# Nanobody variants against YxaF

The target is the putative HTH-type transcriptional regulator YxaF from Bacillaceae.

Target sequence: MKEKENAKDKLIKTASKLFQLQGYHGTGLNQILKESGAPKGSLYYHFPGGKEQLALESVQFTAQSIIKQINEGLNQSTDPIQAIQGFINDLAERFTKESAEEGIPIAAIALETSLSSETLRKACQTAYGSYQDIFSQKLIDAGFKVEKARELGVFLNALIEGSFLLSFTTGTNQPLQIAAEQIPTILKGS

Starting nanobody, numbered sequentially: DVQLVESGGGLVQPGGSLRLSCAASGFTFSIYAMGWFRQAPGKEREFIGSIWGLSGATWYAVSEKGRFTISRDNSKNTLYLQMNSLRPEDTAVYYCAAGEIKPDFGDFDYWGQGTLVTVSS

Computed backbone of the complex, before any changes:
Amino acid sequence: MKEKENAKDKLIKTASKLFQLQGYHGTGLNQILKESGAPKGSLYYHFPGGKEQLALESVQFTAQSIIKQINEGLNQSTDPIQAIQGFINDLAERFTKESAEEGIPIAAIALETSLSSETLRKACQTAYGSYQDIFSQKLIDAGFKVEKARELGVFLNALIEGSFLLSFTTGTNQPLQIAAEQIPTILKGS
Amino acid sequence: DVQLVESGGGLVQPGGSLRLSCAASGFTFSIYAMGWFRQAPGKEREFIGSIWGLSGATWYAVSEKGRFTISRDNSKNTLYLQMNSLRPEDTAVYYCAAGEIKPDFGDFDYWGQGTLVTVSS
Repeated sequence: MKEKENAKDKLIKTASKLFQLQGYHGTGLNQILKESGAPKGSLYYHFPGGKEQLALESVQFTAQSIIKQINEGLNQSTDPIQAIQGFINDLAERFTKESAEEGIPIAAIALETSLSSETLRKACQTAYGSYQDIFSQKLIDAGFKVEKARELGVFLNALIEGSFLLSFTTGTNQPLQIAAEQIPTILKGS
Repeated sequence: DVQLVESGGGLVQPGGSLRLSCAASGFTFSIYAMGWFRQAPGKEREFIGSIWGLSGATWYAVSEKGRFTISRDNSKNTLYLQMNSLRPEDTAVYYCAAGEIKPDFGDFDYWGQGTLVTVSS
């Protein structure tokens, strides 16, 4: 018997996409059910904690995908400048080619809920920390001192998130391109 | 050589608590991802959770539901697993694992030999 994609997985995938596009408060459980194709009874069964539990598990799902993308992108070169610059340029290319409708991973949930839900705040903190660690590890492997690599990991995370925000609001990938152009200066000046 | 040595296993009554330790050597402890797994007799190895790199980000298998806490002490090169409200189904050999940060939370390069935890009346 071939395993079906279970109702729980369908709900998480749909919720992750919708929270990313519409935010936590802008996304209702009825919409998630309808768009996922999952049976109505399955949502309460799998997520007795309701929307918050679903959002938590959706953040974890999204983070796993982003961690994979960052690792794959940074593995394109052993030179950290080339790897990080190339990764940001790839983000810029996807912004113009695939769809601005994908939204910014996790950002909407993080901004909406960090002051109102300790659970979701911690989930987002964990996701961002994981992203920062991947950048930091790339720099450590290239010979950067650990504390400097940690600081740059935080900086790169903030730079990319801010560049996405500006790209989304201007409708162009130029902020991401500018961020990529600055990577050599930032890393050599360290 | 990378070495991971678990300790702290033993017999505990249902409802009890136990803290496992994993002493690590042979790598830069503070920058590696580390995790805990368990394997019950006749079952597949099961991911419990991991703690990441410099940030200390922690990831738990969804099934753990808050009974277990992963932590580490970089000054002692030791990873911990605090287990509370133990049940007979938690009986297993518990393994410490370590590796470079990877896309799969449960994908680790180095493994300890395990420590047995038995939860029984």

All structures and binding effects described here are predicted by computation rather than measured at the bench.

## The CDR3 loop

The first variant, P103L+F105W in the nanobody's CDR3, is neither favored nor disfavored by the calculation. Leu103 keeps proline's contact with target Lys68 and also reaches target Asn71. Trp105 still lies against target Gln64 but loses phenylalanine's contact with target Ile67. The gain and loss may offset each other, and the starting design remains the parent.

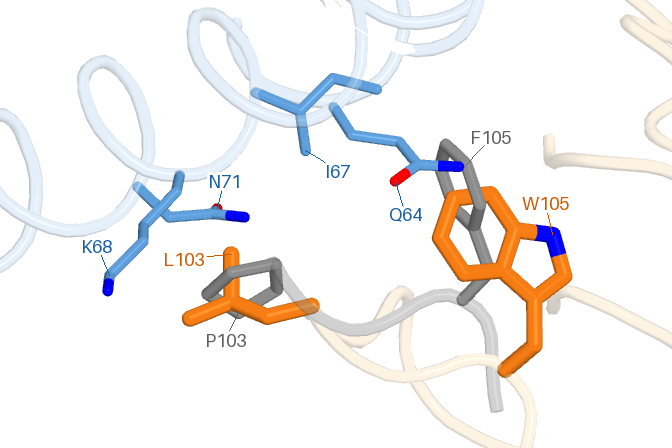
P103L+F105W beside target Gln64, Ile67, Lys68 and Asn71, with old side chains gray, new ones orange and target residues blue. The close-ups each come from a single predicted structure, whose polar contacts are dashed; the text goes by what most predictions agree on, which may be fewer bonds.

The calculation favors E100R, in the same loop. Glu100 holds a negative charge close to target Asp141, whereas Arg100 forms a salt bridge with it. Turning repulsion into attraction is the likely benefit, although binder Leu54 also rearranges its contacts. This variant becomes the parent.

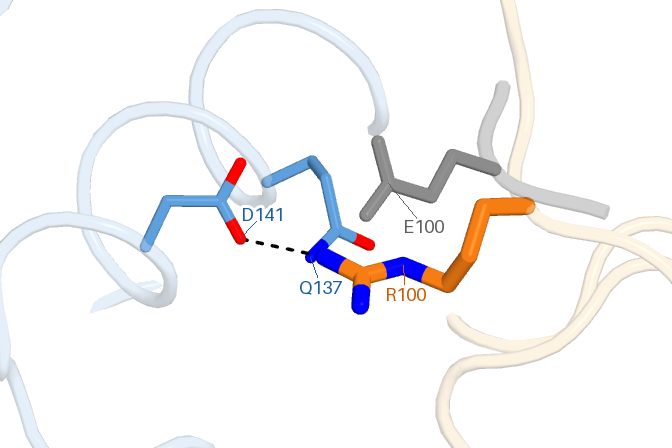
E100R with target Gln137 and Asp141.

## CDR1, CDR2 and position 100

I31F+W59E, spanning CDR1 and CDR2, is strongly disfavored. In the parent, Ile31 touches target Val146, while Trp59 spreads across target Gln60, Ala63, Gln64, Ile67 and Thr126 and hydrogen-bonds to target Ser130. The variant cannot be placed reliably on YxaF. A charged glutamate is probably a poor substitute for the broad indole ring, but I31F may share the blame.

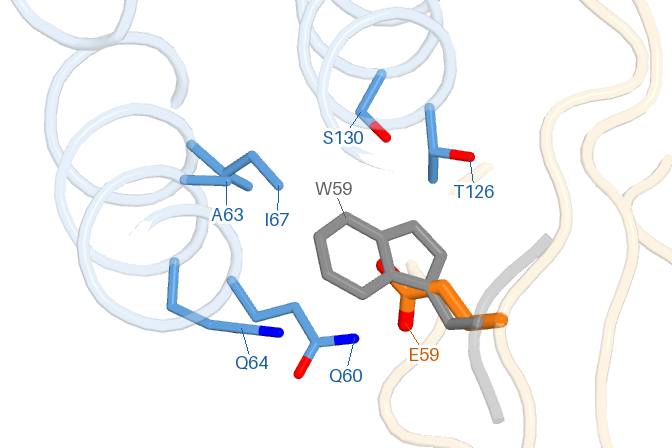
W59E with target Gln60, Ala63, Gln64, Ile67, Thr126 and Ser130.

Back in CDR3, R100T is disfavored. The salt bridge to target Asp141 disappears, and the short, neutral threonine finds no lasting partner. This suggests that arginine supplies an attraction of its own, beyond relieving the original repulsion, and the parent keeps it.

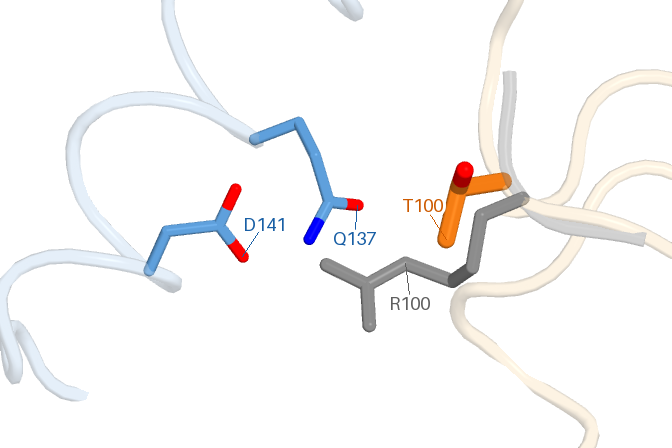
R100T with target Gln137 and Asp141.

The calculation strongly disfavors I31Y+S55K, another pairing of CDR1 and CDR2. The parent's Ser55 hydrogen-bonds to the backbone of target Gly129 and engages target Asp133 through both side chain and backbone. Lysine may be too long for this niche, despite the nearby negative charge. However, no dependable bound structure emerges, and the bulkier Tyr31 could also contribute.

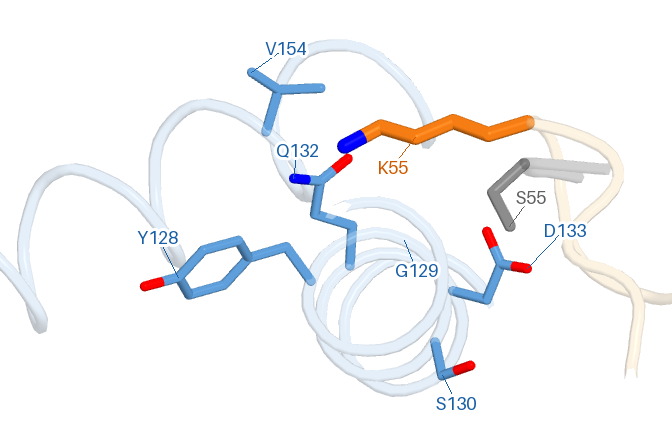
S55K laid onto the parent's pose, with target residues including Gly129, Ser130 and Asp133.

## Aromatic side chains and their neighbors

P103T+G106Y, in CDR3, is strongly favored and becomes the parent. Where Pro103 touches target Asn71 in the preceding parent, Thr103 meets target Lys68 and Glu72. Tyr106 grazes target Gln64, replacing a glycine with no persistent contact. Binder Arg100 and Ile101 also gain contacts with target Gln137, including a backbone hydrogen bond from Ile101, so the pair may seat the whole loop better.

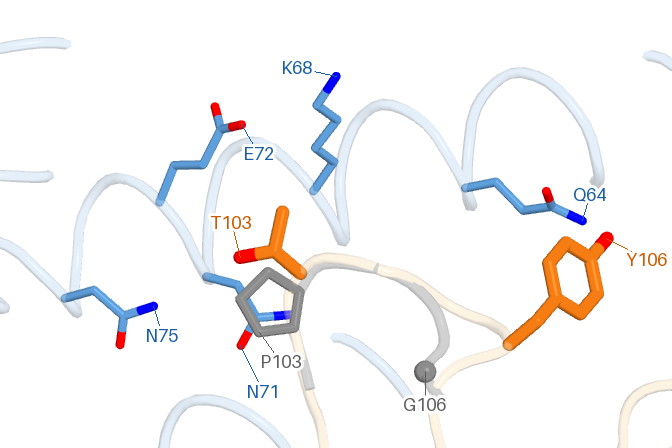
P103T+G106Y with target Gln64, Lys68, Asn71 and Glu72.

For T103Q+F105S, the calculation is strongly unfavorable. Gln103 only brushes the target, and Ser105 loses the phenyl ring's packing against target Gln64 and Ile67. The loop's hydrogen bond to target Gln137 goes too. Lost hydrophobic surface is a plausible cause, though the two mutations cannot be separated.

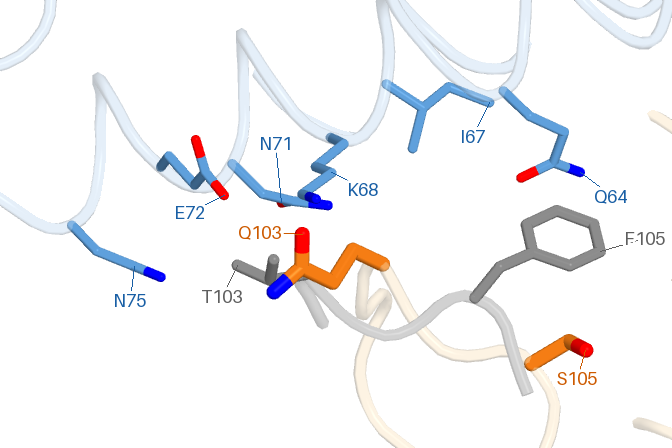
T103Q+F105S with target Gln64, Ile67, Lys68, Asn71 and Glu72.

The single CDR2 mutation W52L is heavily disfavored. Leucine retains tryptophan's contacts with target Ser130 and Asp133 but no longer reaches target Ile67. Binder Trp59 also loses contact with target Gln64 and Ile67. The larger ring therefore seems both to cover the target and to support the other tryptophan.

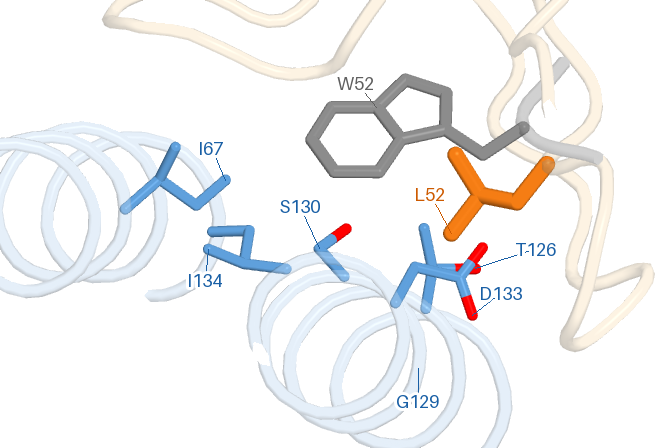
W52L with target Ile67, Ser130, Asp133 and Ile134.

## Polar positions across the three loops

T58D+R100V, in CDR2 and CDR3, is strongly disfavored by the calculation. Thr58 only skims target Thr126, whereas Asp58 hydrogen-bonds to it and forms a salt bridge with target Lys122. Val100, however, gives up arginine's contacts with target Gln137 and Asp141, and binder Ile101 loses its hydrogen bond. These losses appear to outweigh the new bonds, leaving the value of T58D alone unknown.

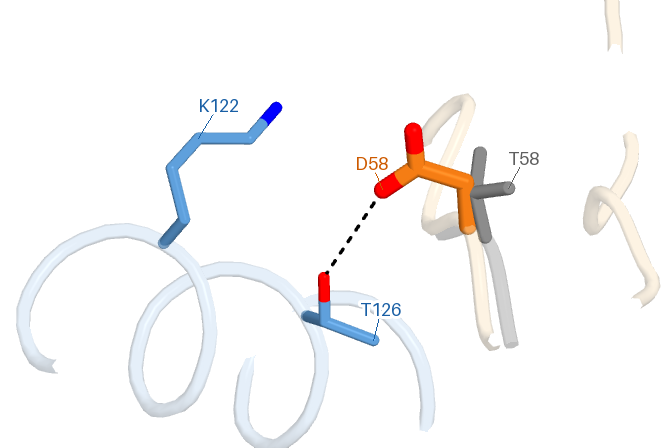
T58D with target Lys122 and Thr126.

The calculation favors A33T+T103S, in CDR1 and CDR3, and both mutations pass into the parent. Neither alanine nor threonine at position 33 makes sustained contact with YxaF. Ser103, smaller by a methyl group, stays against target Lys68 but leaves target Glu72. The contacts do not explain the improvement.

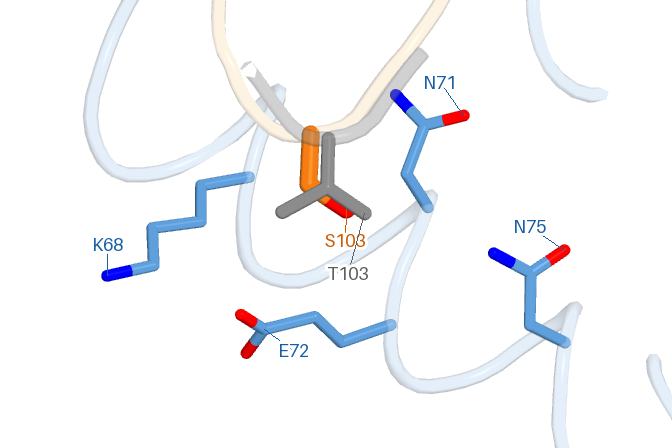
T103S with target Lys68, Asn71, Glu72 and Asn75.

## Along CDR3

Y106S is disfavored. In the current parent, Tyr106 hydrogen-bonds to target Gln64, while its replacement makes no stable contact. Serine also carries a hydroxyl, but presumably cannot span the gap without the ring.

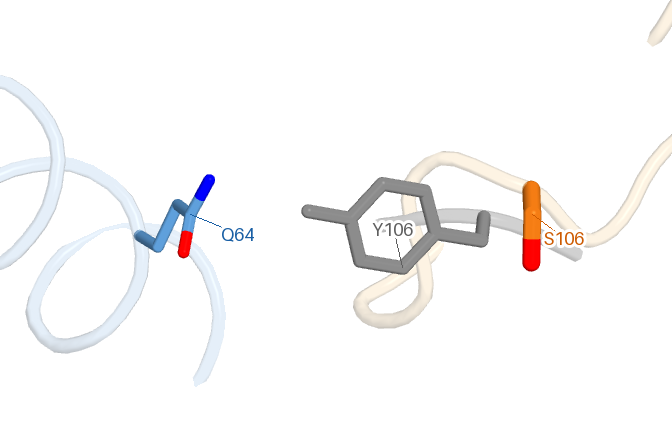
Y106S with target Gln64.

Combining two mutations in R100S+S103N gives a strongly disfavored variant. Ser100 loses the salt bridge to target Asp141 and the packing against target Gln137. Asn103 trades target Lys68 for a glancing contact with target Asn71. The missing arginine probably accounts for part of the cost, as in R100T.

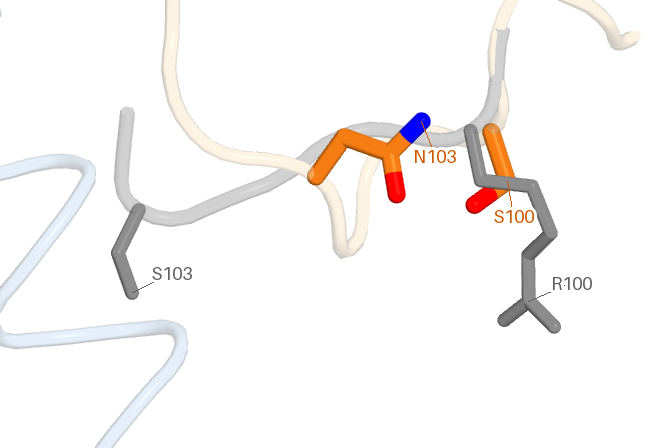
R100S+S103N with the parent laid onto the new pose and no target residue close enough to draw.

The calculation disfavors S103Y+F105L. Tyr103 contacts target Asn71 and Glu72 instead of Lys68, while Leu105 keeps both of phenylalanine's target partners, Gln64 and Ile67. Leucine may cover them less fully, or tyrosine may fit less well than serine, but the contacts do not settle which.

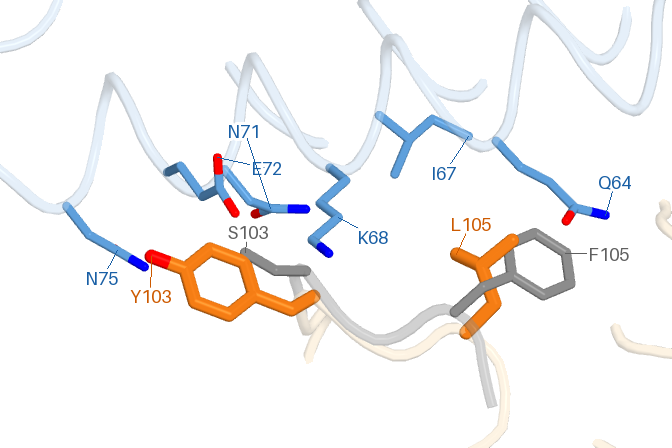
S103Y+F105L with target Gln64, Ile67, Lys68, Asn71 and Glu72.

R100P is disfavored as well. Proline has no charge to pair with target Asp141 and makes no lasting contact, and neighboring binder Ile101 loses its backbone hydrogen bond to target Gln137. Arginine thus seems to help position the adjacent backbone.

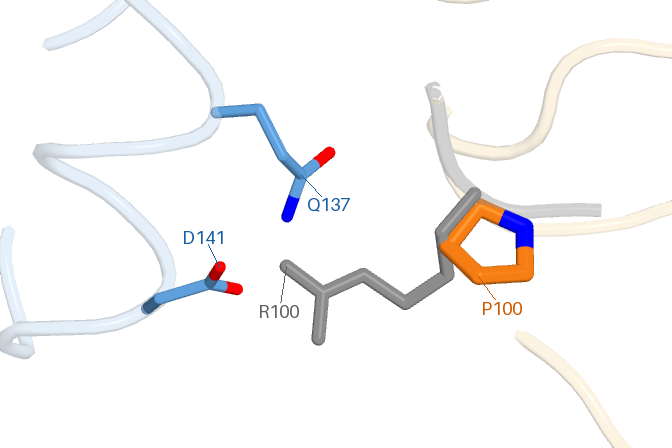
R100P with target Gln137 and Asp141.

K102S is strongly disfavored by the calculation. Both lysine and serine hydrogen-bond through their backbone to target Asn71, so the contacts leave this large effect unexplained. Lysine's charge or its influence on loop shape might matter.

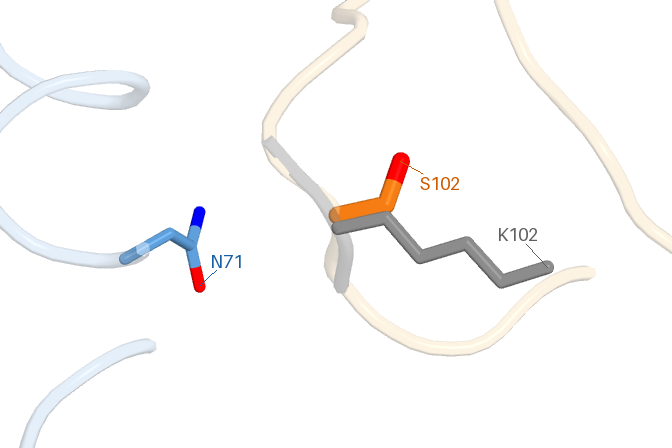
K102S with target Asn71.

## Target Asp133 and Asp141

The calculation strongly disfavors S55T+R100S, in CDR2 and CDR3. Thr55 preserves serine's hydrogen bonds to target Gly129 and Asp133 and adds packing against the latter. Ser100 loses target Gln137 and Asp141, and binder Ile101 also parts from that glutamine. The losses point toward position 100, although a cost from threonine's extra methyl group cannot be excluded.

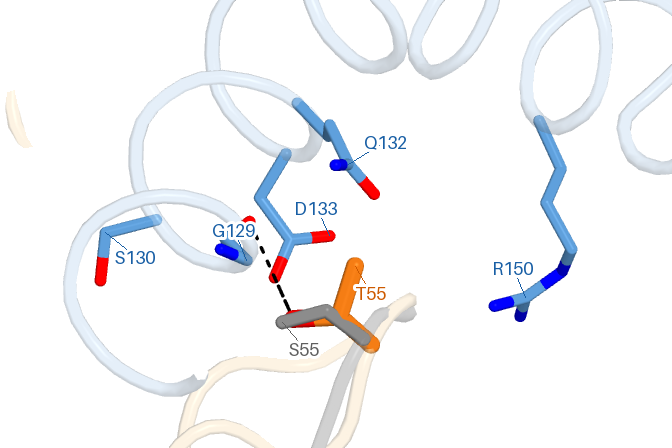
S55T with target Gly129, Ser130, Gln132 and Asp133.

## The whole interface

The best design in the series carries A33T+E100R+P103S+G106Y. The calculation strongly favors it over the starting nanobody, and its interface is predicted with confidence.

Final sequence: DVQLVESGGGLVQPGGSLRLSCAASGFTFSIYTMGWFRQAPGKEREFIGSIWGLSGATWYAVSEKGRFTISRDNSKNTLYLQMNSLRPEDTAVYYCAAGRIKSDFYDFDYWGQGTLVTVSS

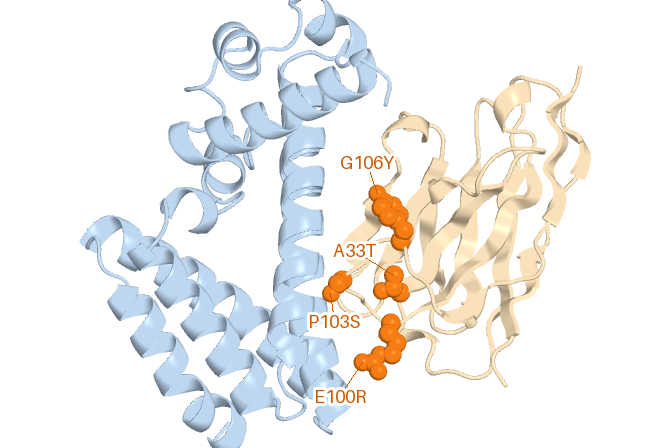
The final complex, with the target pale blue, the binder pale orange and side chains that differ from the start as orange spheres.

The predictions favor a binder that lays large aromatic rings across YxaF's helices: Trp52, Trp59 and Phe105 converge on target Ile67, while Ile31 covers target Ile140 and Val146. Around this packing they favor polar groups of suitable reach, with Arg100 pairing with target Asp141, Tyr106 extending to target Gln64, and a small Ser55 hydroxyl beside target Gly129 and Asp133. Lysine is preferred to serine at position 102 for unclear reasons, and Thr33 and Ser103 are supported only as a pair.

The clearest changes to avoid are an acidic or short neutral residue at position 100, leucine at 52, and serine at 102 or 106. Glutamate at 59, lysine at 55, aromatic residues at 31 and nonaromatic ones at 105 also appear unfavorable for predicted binding, though that evidence comes only from paired mutations.